The target is a thioesterase domain-containing protein from Alphaproteobacteria. The site is a set of neighboring strands and their adjoining loops, approached here by a 77-residue minibinder built around three helices.

Target sequence: MMDERFREDPSPFGAHLGFRMADWREDFARFEMEIAPHHGNRYGVPHGGAYATLLDAAMGHAGCWTGDPEVKQVAFTLSLNVQYLSLPTGKRLIVEARRTGGGRATYFADGEVRDETGALIAKGSGVFRYRRQAG

Starting binder: SEEDWDEDDLALLAGAQQMSLEELESIIANFEQMLEEMERSGGDSSGYAYLEFTADEVRRLLDIMREAYRRNRAAQQ

Backbone model:
């Protein structure tokens, strides 16, 4: 379970789409979203952009856990690759992401979107740039 | 060359090697375009200034990602 001292309020975009942080720890983040009609494309299945957003949020957090709730770190997305693999059969999307490598200024991450049945819906990888702290 | 890379560069290489050849190709192409724009703007990142990312830093990251691509491709043979 997530250490609640690290929980952030949802971003305005996150609140609008309905995804929430479920876990955040060193090199790892998990977000969850209940599938809702406003996620749907013309055919009523979740829009590919929703998966991309989940991947971006999780990968962008996976490299930013500082270990200190009083110290914030954020990153800019430089590149986001998404592979769309299948449609969900469940009602909830779960994205998990890991920082896979990096240095002081730049990191790589990967992530996967599954539904609660375990089906692999989409995969992502990305490159992220740490925002410099005010100094 | 790899002999010039510090610990941060090697960590970036290891992370880049976790990506597929297709992902690496796409990311390399994106950064090549970023570098071209930086060089057109006089070697400074006019449209990318908020990242505090120099053309030399982008070039180093590209070198690292290209090496990851080469290694991953060689491993398939």
């Amino acid at each position: 379970m997530m250490d609640e001292r690290f929980r952030e309020d949802p971003s305005p975009f996150g609140a609008h789409l309905g995804f929430r942080m479920a876990d955040w720890r060193e090199d790892f983040a998990r977000f969850e979203m209940e599938i809702a009609p406003h996620h749907g494309n013309r055919y009523g299945v979740p829009h590919g952009g929703a998966y991309a957003t989940l991947l971006d949020a999780a990968m962008g957090h996976a490299g930013c856990w500082t270990g200190d709730p009083e110290v914030k770190q954020v990153a800019f997305t430089l590149s986001l690759n998404v592979q769309y693999l299948s449609l969900p059969t469940g009602k909830r999307l779960i994205v998990e992401a890991r920082r896979t490598g990096g240095g002081r200024a730049t990191y790589f991450a990967d992530g996967e979107v599954r539904d609660e049945t375990g089906a692999l819906i989409a995969k992502g990888s990305g490159v992220f740039r740490y925002r410099r702290q005010a100094g | 060359s790899e002999e010039d890379w510090d610990e941060d560069d090697l960590a970036l290489l290891a992370g880049a090697q976790q990506m597929s050849l297709e992902e690496l190709e796409s990311i390399i192409a994106n950064f090549e375009q970023m570098l071209e724009e930086m060089e057109r703007s006089g070697g400074d990142s006019s449209g990318y200034a908020y990242l505090e990312f120099t053309a030399d830093e982008v070039r180093r990251l590209l070198d690292i990602m290209r090496e990851a691509y080469r290694r991953n491709r060689a491993a398939q043979q």

No binding measurements enter this account; every structure and outcome is a prediction. All changes are made in the binder. Each mutant is built from and compared with the current lead, which at first is the starting design.

We begin with L51V+E57R. The binder's loop residue L51 rests on target F76 and L78 and hydrogen-bonds through its backbone to target R129, which also forms a salt bridge with binder E57. In the model, the pair seems to hurt binding badly. No reliable complex emerges. Placing one arginine opposite another is a plausible cause, though the valine may contribute.

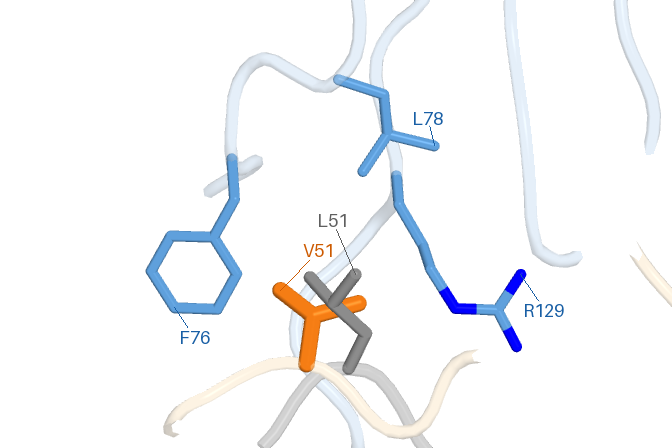
L51V near target F76, L78 and R129, with the old side chain gray, the new one orange and target residues blue. Each close-up shows one of several predicted models, with close polar atoms joined by dashes; the text counts only contacts that most of the models share.

In D8E+I27S, the binder's D8 lies against target G103 and forms a salt bridge with R104, while I27 covers target S79 and V127. The changes make predicted binding no different, so the lead stays. Glutamate keeps the salt bridge, and serine hydrogen-bonds to target S79 and N81, perhaps offsetting the lost hydrophobic contact.

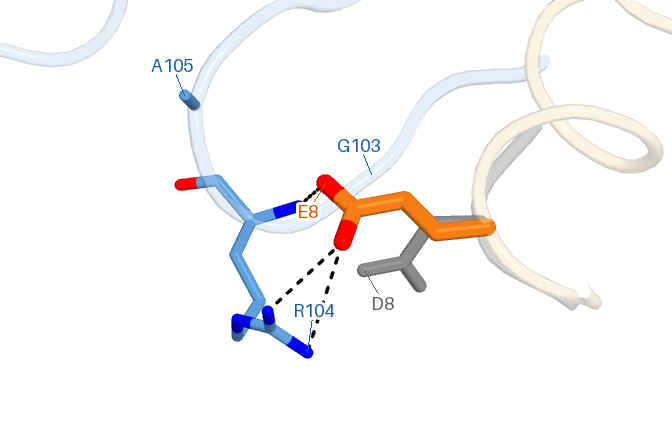
D8E beside target G103, R104 and A105.

A11P+M65Q alters two light contacts: A11 in helix 1 grazes target G102, and M65 in helix 3 brushes target F108. The combination appears highly detrimental to predicted binding. The model cannot place the binder with confidence. Proline may disrupt helix 1, or glutamine may be a poor neighbor for an aromatic ring.

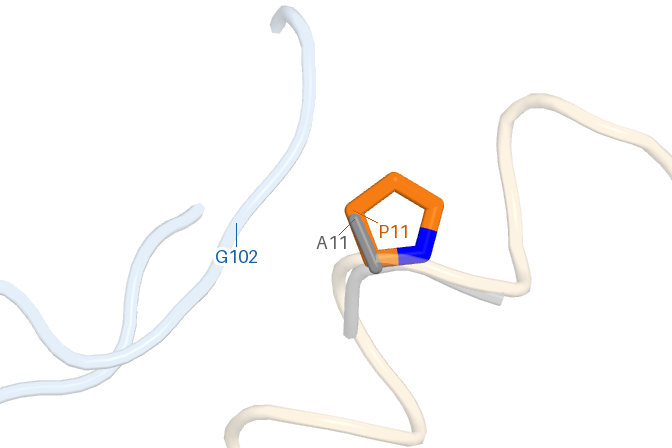
A11P next to target G102.

L51I rearranges the branching of the side chain that meets target F76 and L78. Bearing this substitution, the binder is expected to bind with about the same strength, and the lead stays. Isoleucine touches only F76, and the backbone bonds from binder positions 51 and 52 to target R129 and R132, respectively, disappear. These particular contacts seem dispensable.

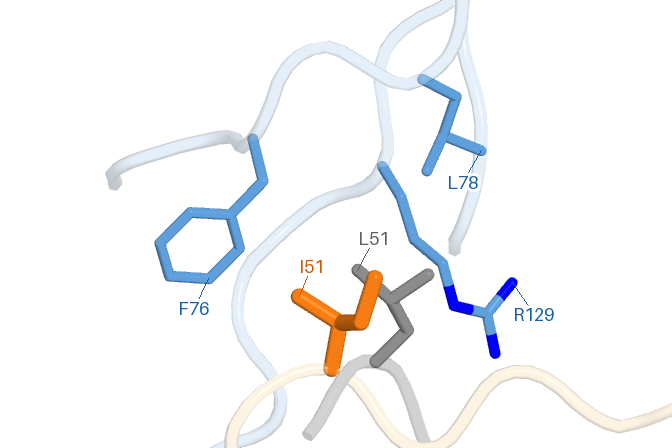
L51I among target F76, L78 and R129.

A11T+L12F enlarges two residues of helix 1, where A11 skims target G102 and L12 nestles against target G102, T106 and F108. In terms of predicted binding, this is a step backward from the current lead. There is no trustworthy bound structure to inspect, but either larger side chain could crowd a helix running so close to the target.

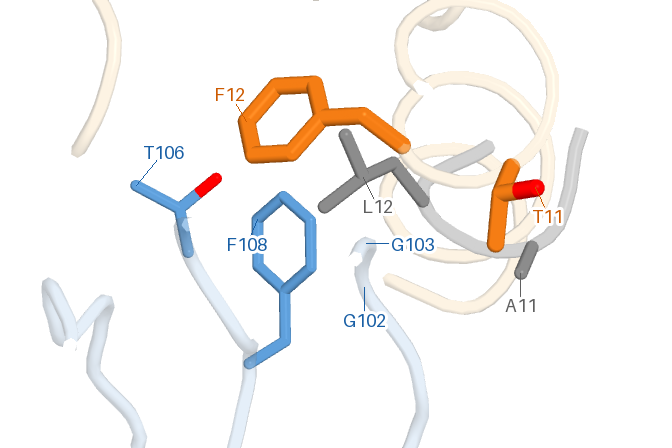
L12F and A11T facing target G102, G103, T106 and F108.

S26T+L51A pairs a change at S26, which hydrogen-bonds to target N81, with a trimming of the leucine over target F76 and L78. It seems not to matter for computed binding and is not kept. Threonine only grazes N81, while alanine retains contact with F76 and the backbone bond to target R129. Position 51 apparently does not need a large side chain.

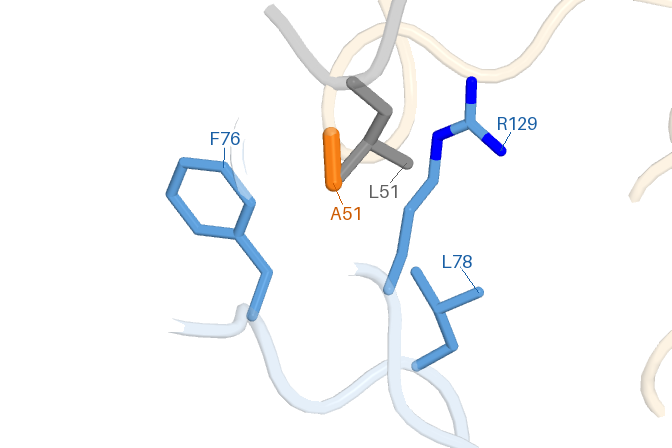
L51A with target F76, L78 and R129.

E23R+I27K puts positive charges on helix 2, where E23 hydrogen-bonds to target S125 and I27 touches target S79 and V127. Together they leave predicted binding about the same, and the lead holds. Arginine finds a salt bridge with target D110, and lysine bonds to S125 while lying along V127. The new interactions may simply balance those given up.

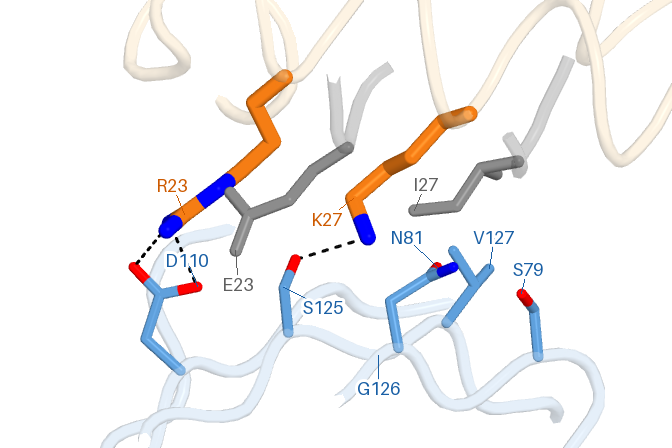
I27K and E23R near target S79, N81, D110, S125 and V127.

F31E+L51H makes two hydrophobic residues polar: F31 sits on target L78 and V127, and L51 on target F76 and L78. The pair appears detrimental to modelled binding. How the binder would dock becomes uncertain. Burying a carboxylate against leucine and valine is probably costly, although histidine's part cannot be separated out.

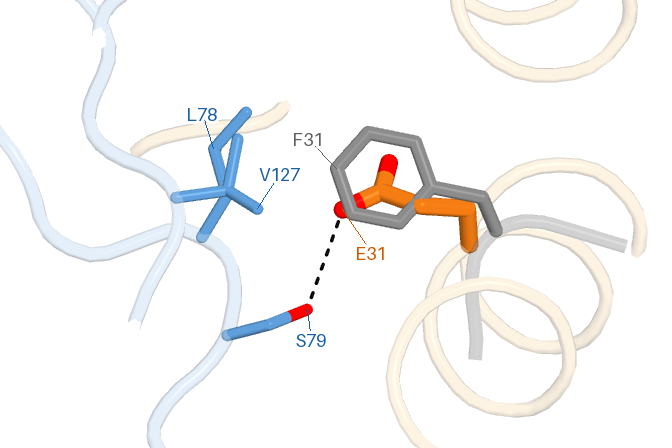
F31E opposite target L78, S79 and V127.

Y50I removes a loop aromatic that leans on target F76. With this substitution, the binder is predicted to hold the target about as strongly as before, so the lead is unchanged. Isoleucine makes no lasting target contact, and binder L51 loses touch with target L78. The tyrosine's contact therefore seems to contribute little.

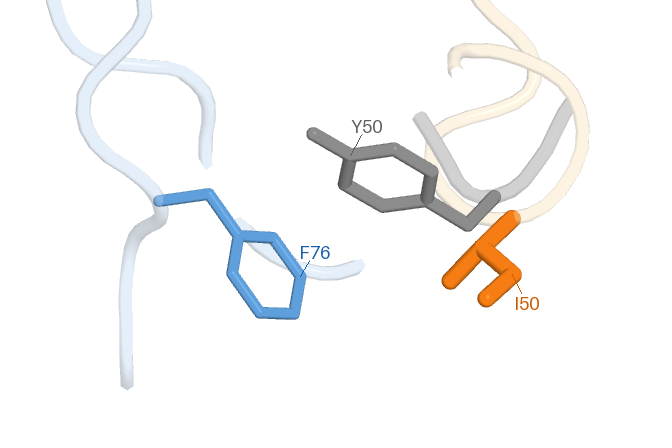
Y50I near target F76.

L12N+Q18K returns to helix 1, where L12 contacts target G102, T106 and F108, and Q18 just reaches target T100. For predicted binding, this is an improvement, and the mutant becomes the current lead. Asparagine hydrogen-bonds to T106 and the backbone of target G103, while lysine lies against T100 and bonds to its backbone. Both plausibly satisfy exposed polar groups, and neither can take sole credit.

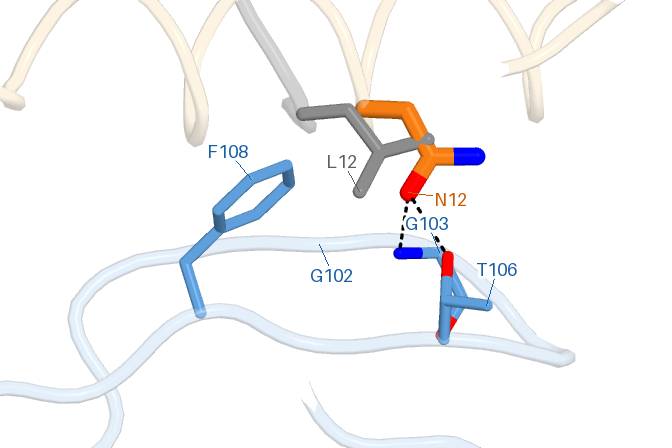
L12N among target G102, G103, T106 and F108.

I27T changes only the isoleucine over target S79 and V127. It seems to help binding in the model and is carried forward. Threonine hydrogen-bonds to target N81, and binder E23 now touches N81 too. Serine also bonded there without a net gain, albeit in a double mutant, so threonine's advantage may lie in combining a hydroxyl with a compact, branched shape.

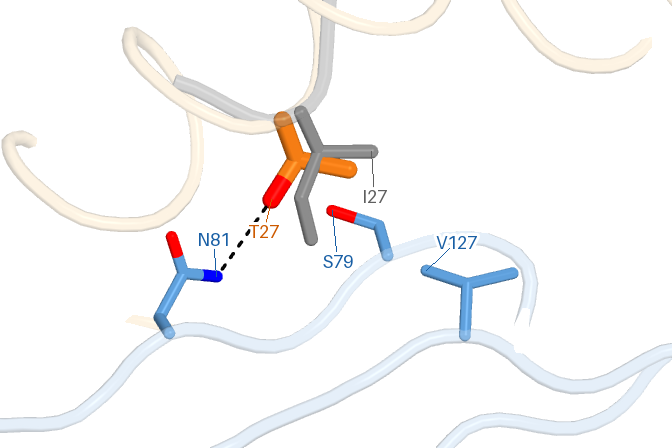
I27T beside target S79, N81 and V127.

A16R replaces a helix 1 alanine that sits against target F108. The change makes predicted binding much weaker. The model no longer settles on a dependable arrangement of the two proteins. Most likely, a space that suits a methyl group cannot hold a long, charged side chain.

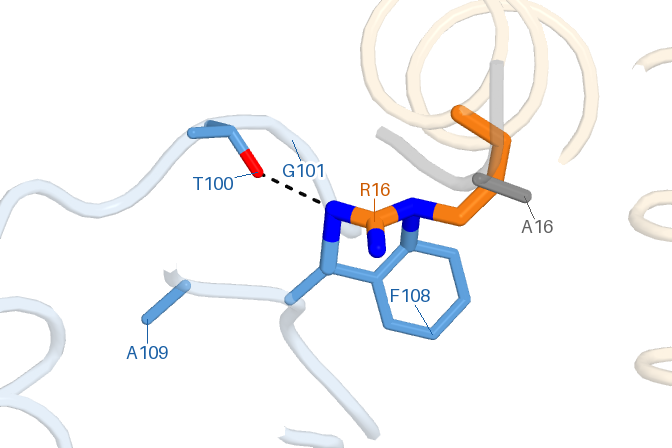
A16R near target T100, G101, F108 and A109.

F31Y+E52L adds a hydroxyl to the ring on target L78 and V127, and replaces a glutamate that touches target R132 and bonds through its backbone to target R129. This appears strongly detrimental to computed binding. No convincing complex results. The hydroxyl may be unwelcome on a hydrophobic patch, or leucine may unsettle the binder's loop.

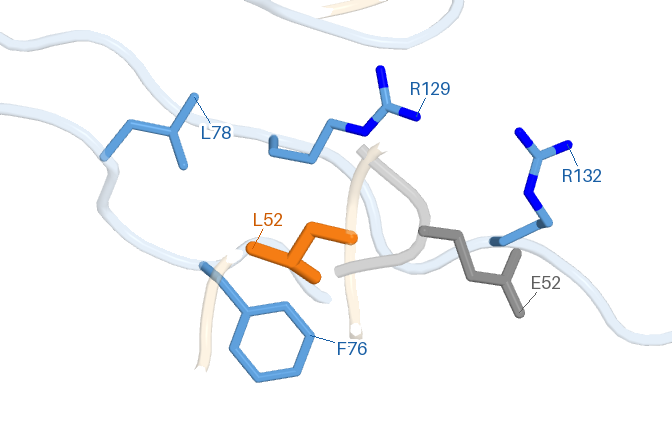
E52L with target F76, L78, R129 and R132.

A49D puts a charge on a loop residue with no persistent target contact. Carrying it, the binder is expected to bind with essentially unchanged strength, and the lead stays. Aspartate also stays clear of the target, which probably explains the tolerance, though the distant binder D8 loses a hydrogen bond to the backbone of target R104.

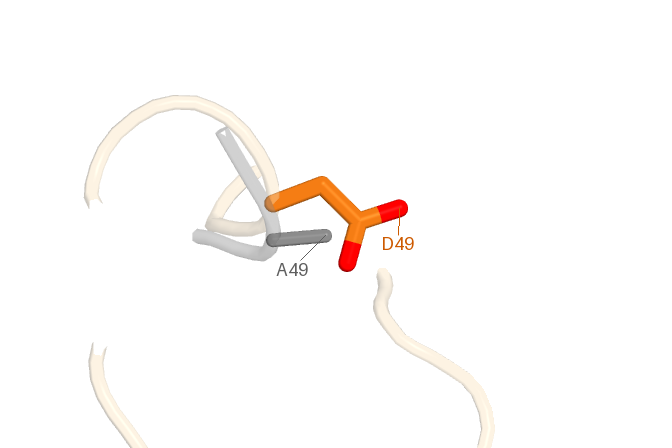
A49D, with no target residue close enough to be drawn.

E52G+F53I shrinks two neighbors in the same loop. E52 touches target R132 and makes the backbone bond to target R129, while F53 contacts target L78, T106 and R129. In predicted binding, the pair improves on the current lead and takes its place. Glycine keeps the backbone bond, isoleucine touches only R129, and binder K18 loses its bond to target T100. The contacts do not explain the gain; perhaps the smaller residues let the loop settle with less strain.

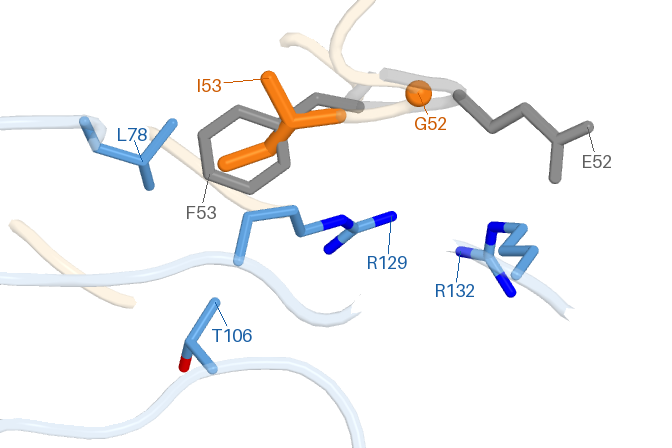
F53I and E52G near target L78, T106, R129 and R132.

In N12Q+A14V, N12 touches target G102 and F108 and hydrogen-bonds to target G103 and T106, while A14 grazes target T100. The pair seems to make little difference to modelled binding and is not adopted. Glutamine keeps all but the G103 bond, and valine still only brushes T100. Either amide apparently suits position 12.

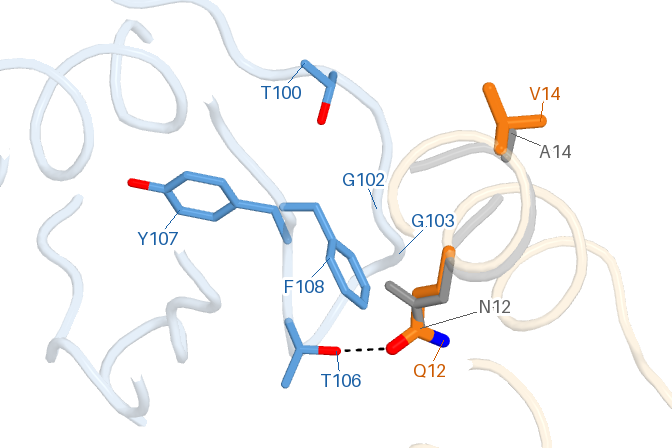
N12Q and A14V facing target T100, G102, G103, T106 and F108.

D8E+T27N lengthens the aspartate paired with target R104 and replaces the threonine bonded to target N81. It makes predicted binding far weaker. Asparagine hydrogen-bonds to target S79, N81 and S125, but binder E23 loses its S125 bond, and E8 no longer reaches R104. D8E kept that salt bridge in an earlier mutant, so asparagine or the intervening changes may have shifted the fit. Extra hydrogen bonds evidently do not guarantee a gain.

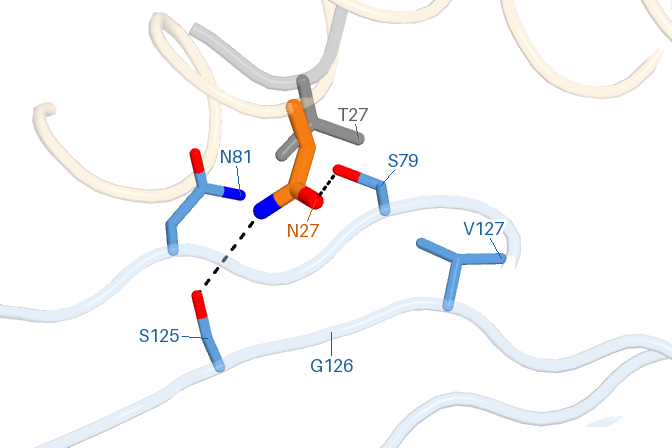
T27N among target S79, N81, S125 and V127.

G15L adds a side chain where helix 1 passes lightly over target T100, G101 and F108. It appears very detrimental to predicted binding. Leucine does contact G101 and F108, but binder A11 loses its contact and backbone hydrogen bond with target G102, and binder D8 leaves target G103. The leucine probably wedges the helix away from the surface.

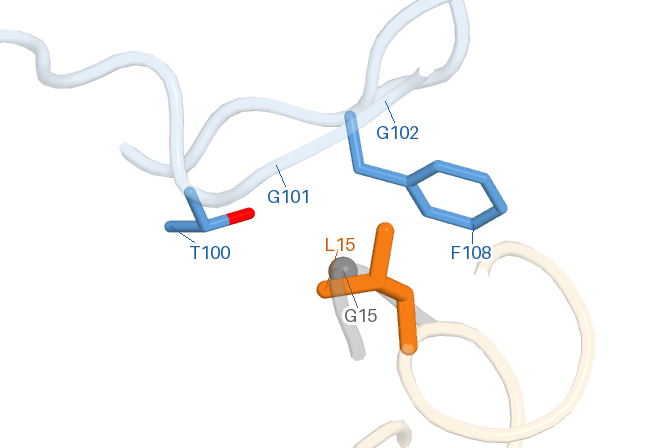
G15L against target T100, G101, G102 and F108.

F31K+L61Y changes the phenylalanine on target L78 and V127, along with a helix 3 leucine that just brushes target T106. With these substitutions, the binder is predicted to bind much less strongly. Its position on the target becomes unreliable. Lysine would bring charge onto a hydrophobic patch, and tyrosine may be too bulky at position 61; either could be responsible.

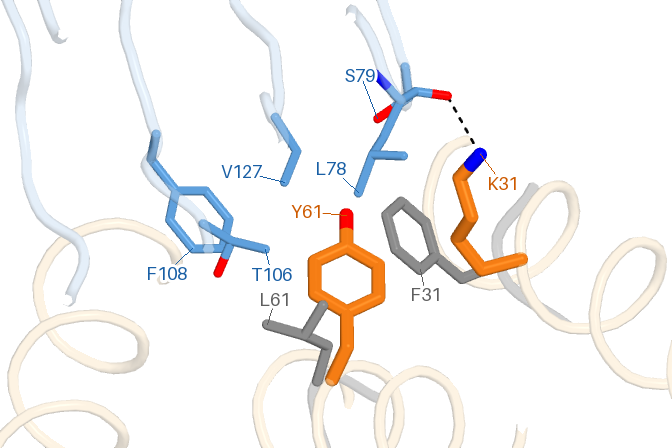
F31K and L61Y near target L78, S79, T106, F108 and V127.

The best design overall carries L12N+Q18K+I27T+E52G+F53I. Its predicted binding is far better than the starting design's, and its interface is modelled with confidence.

Final binder: SEEDWDEDDLANLAGAQKMSLEELESTIANFEQMLEEMERSGGDSSGYAYLGITADEVRRLLDIMREAYRRNRAAQQ

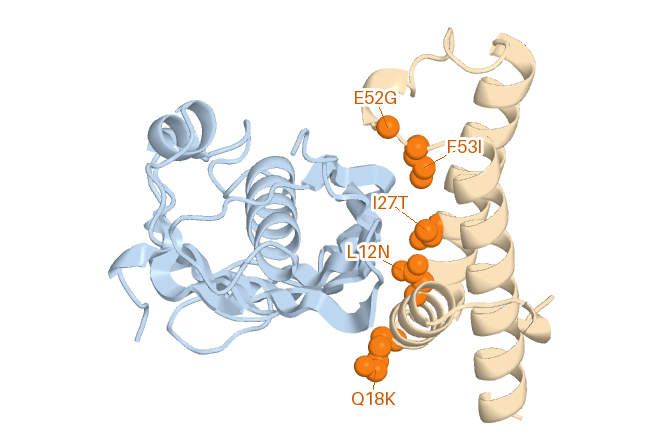
The final complex, with the target pale blue, the binder pale orange and side chains that differ from the start shown as orange spheres.

Against this target, the predictions favor a helix lying close to target T100–G103 and F108. That calls for glycine at binder position 15 and alanine at 16, and probably alanine at 11, whose backbone bonds to target G102. An amide at position 12 can reach target T106, with K18 resting on target T100 and binder M19 and M65 against F108. Bulk at 15 or 16 is the clearest thing to avoid.

Along target S79, N81 and S125, the predictions favor polar side chains: threonine at binder position 27, supported by E23, S26 and N30. The neighboring target L78 and V127 seem to want phenylalanine at binder position 31. Every mutant that makes it charged or adds a hydroxyl fares worse, although each also carries a second change.

The modelled interface pairs binder D8 with target R104, and binder E57 with target R129 and R132, so acids are the safer choice at both positions. In the binder's loop, the predictions favor G52 with I53 against target R129, tolerate leucine, isoleucine or alanine at 51 beside target F76, and are indifferent to the changes tried at 49 and 50. Throughout, a close fit seems to count for more than added contacts.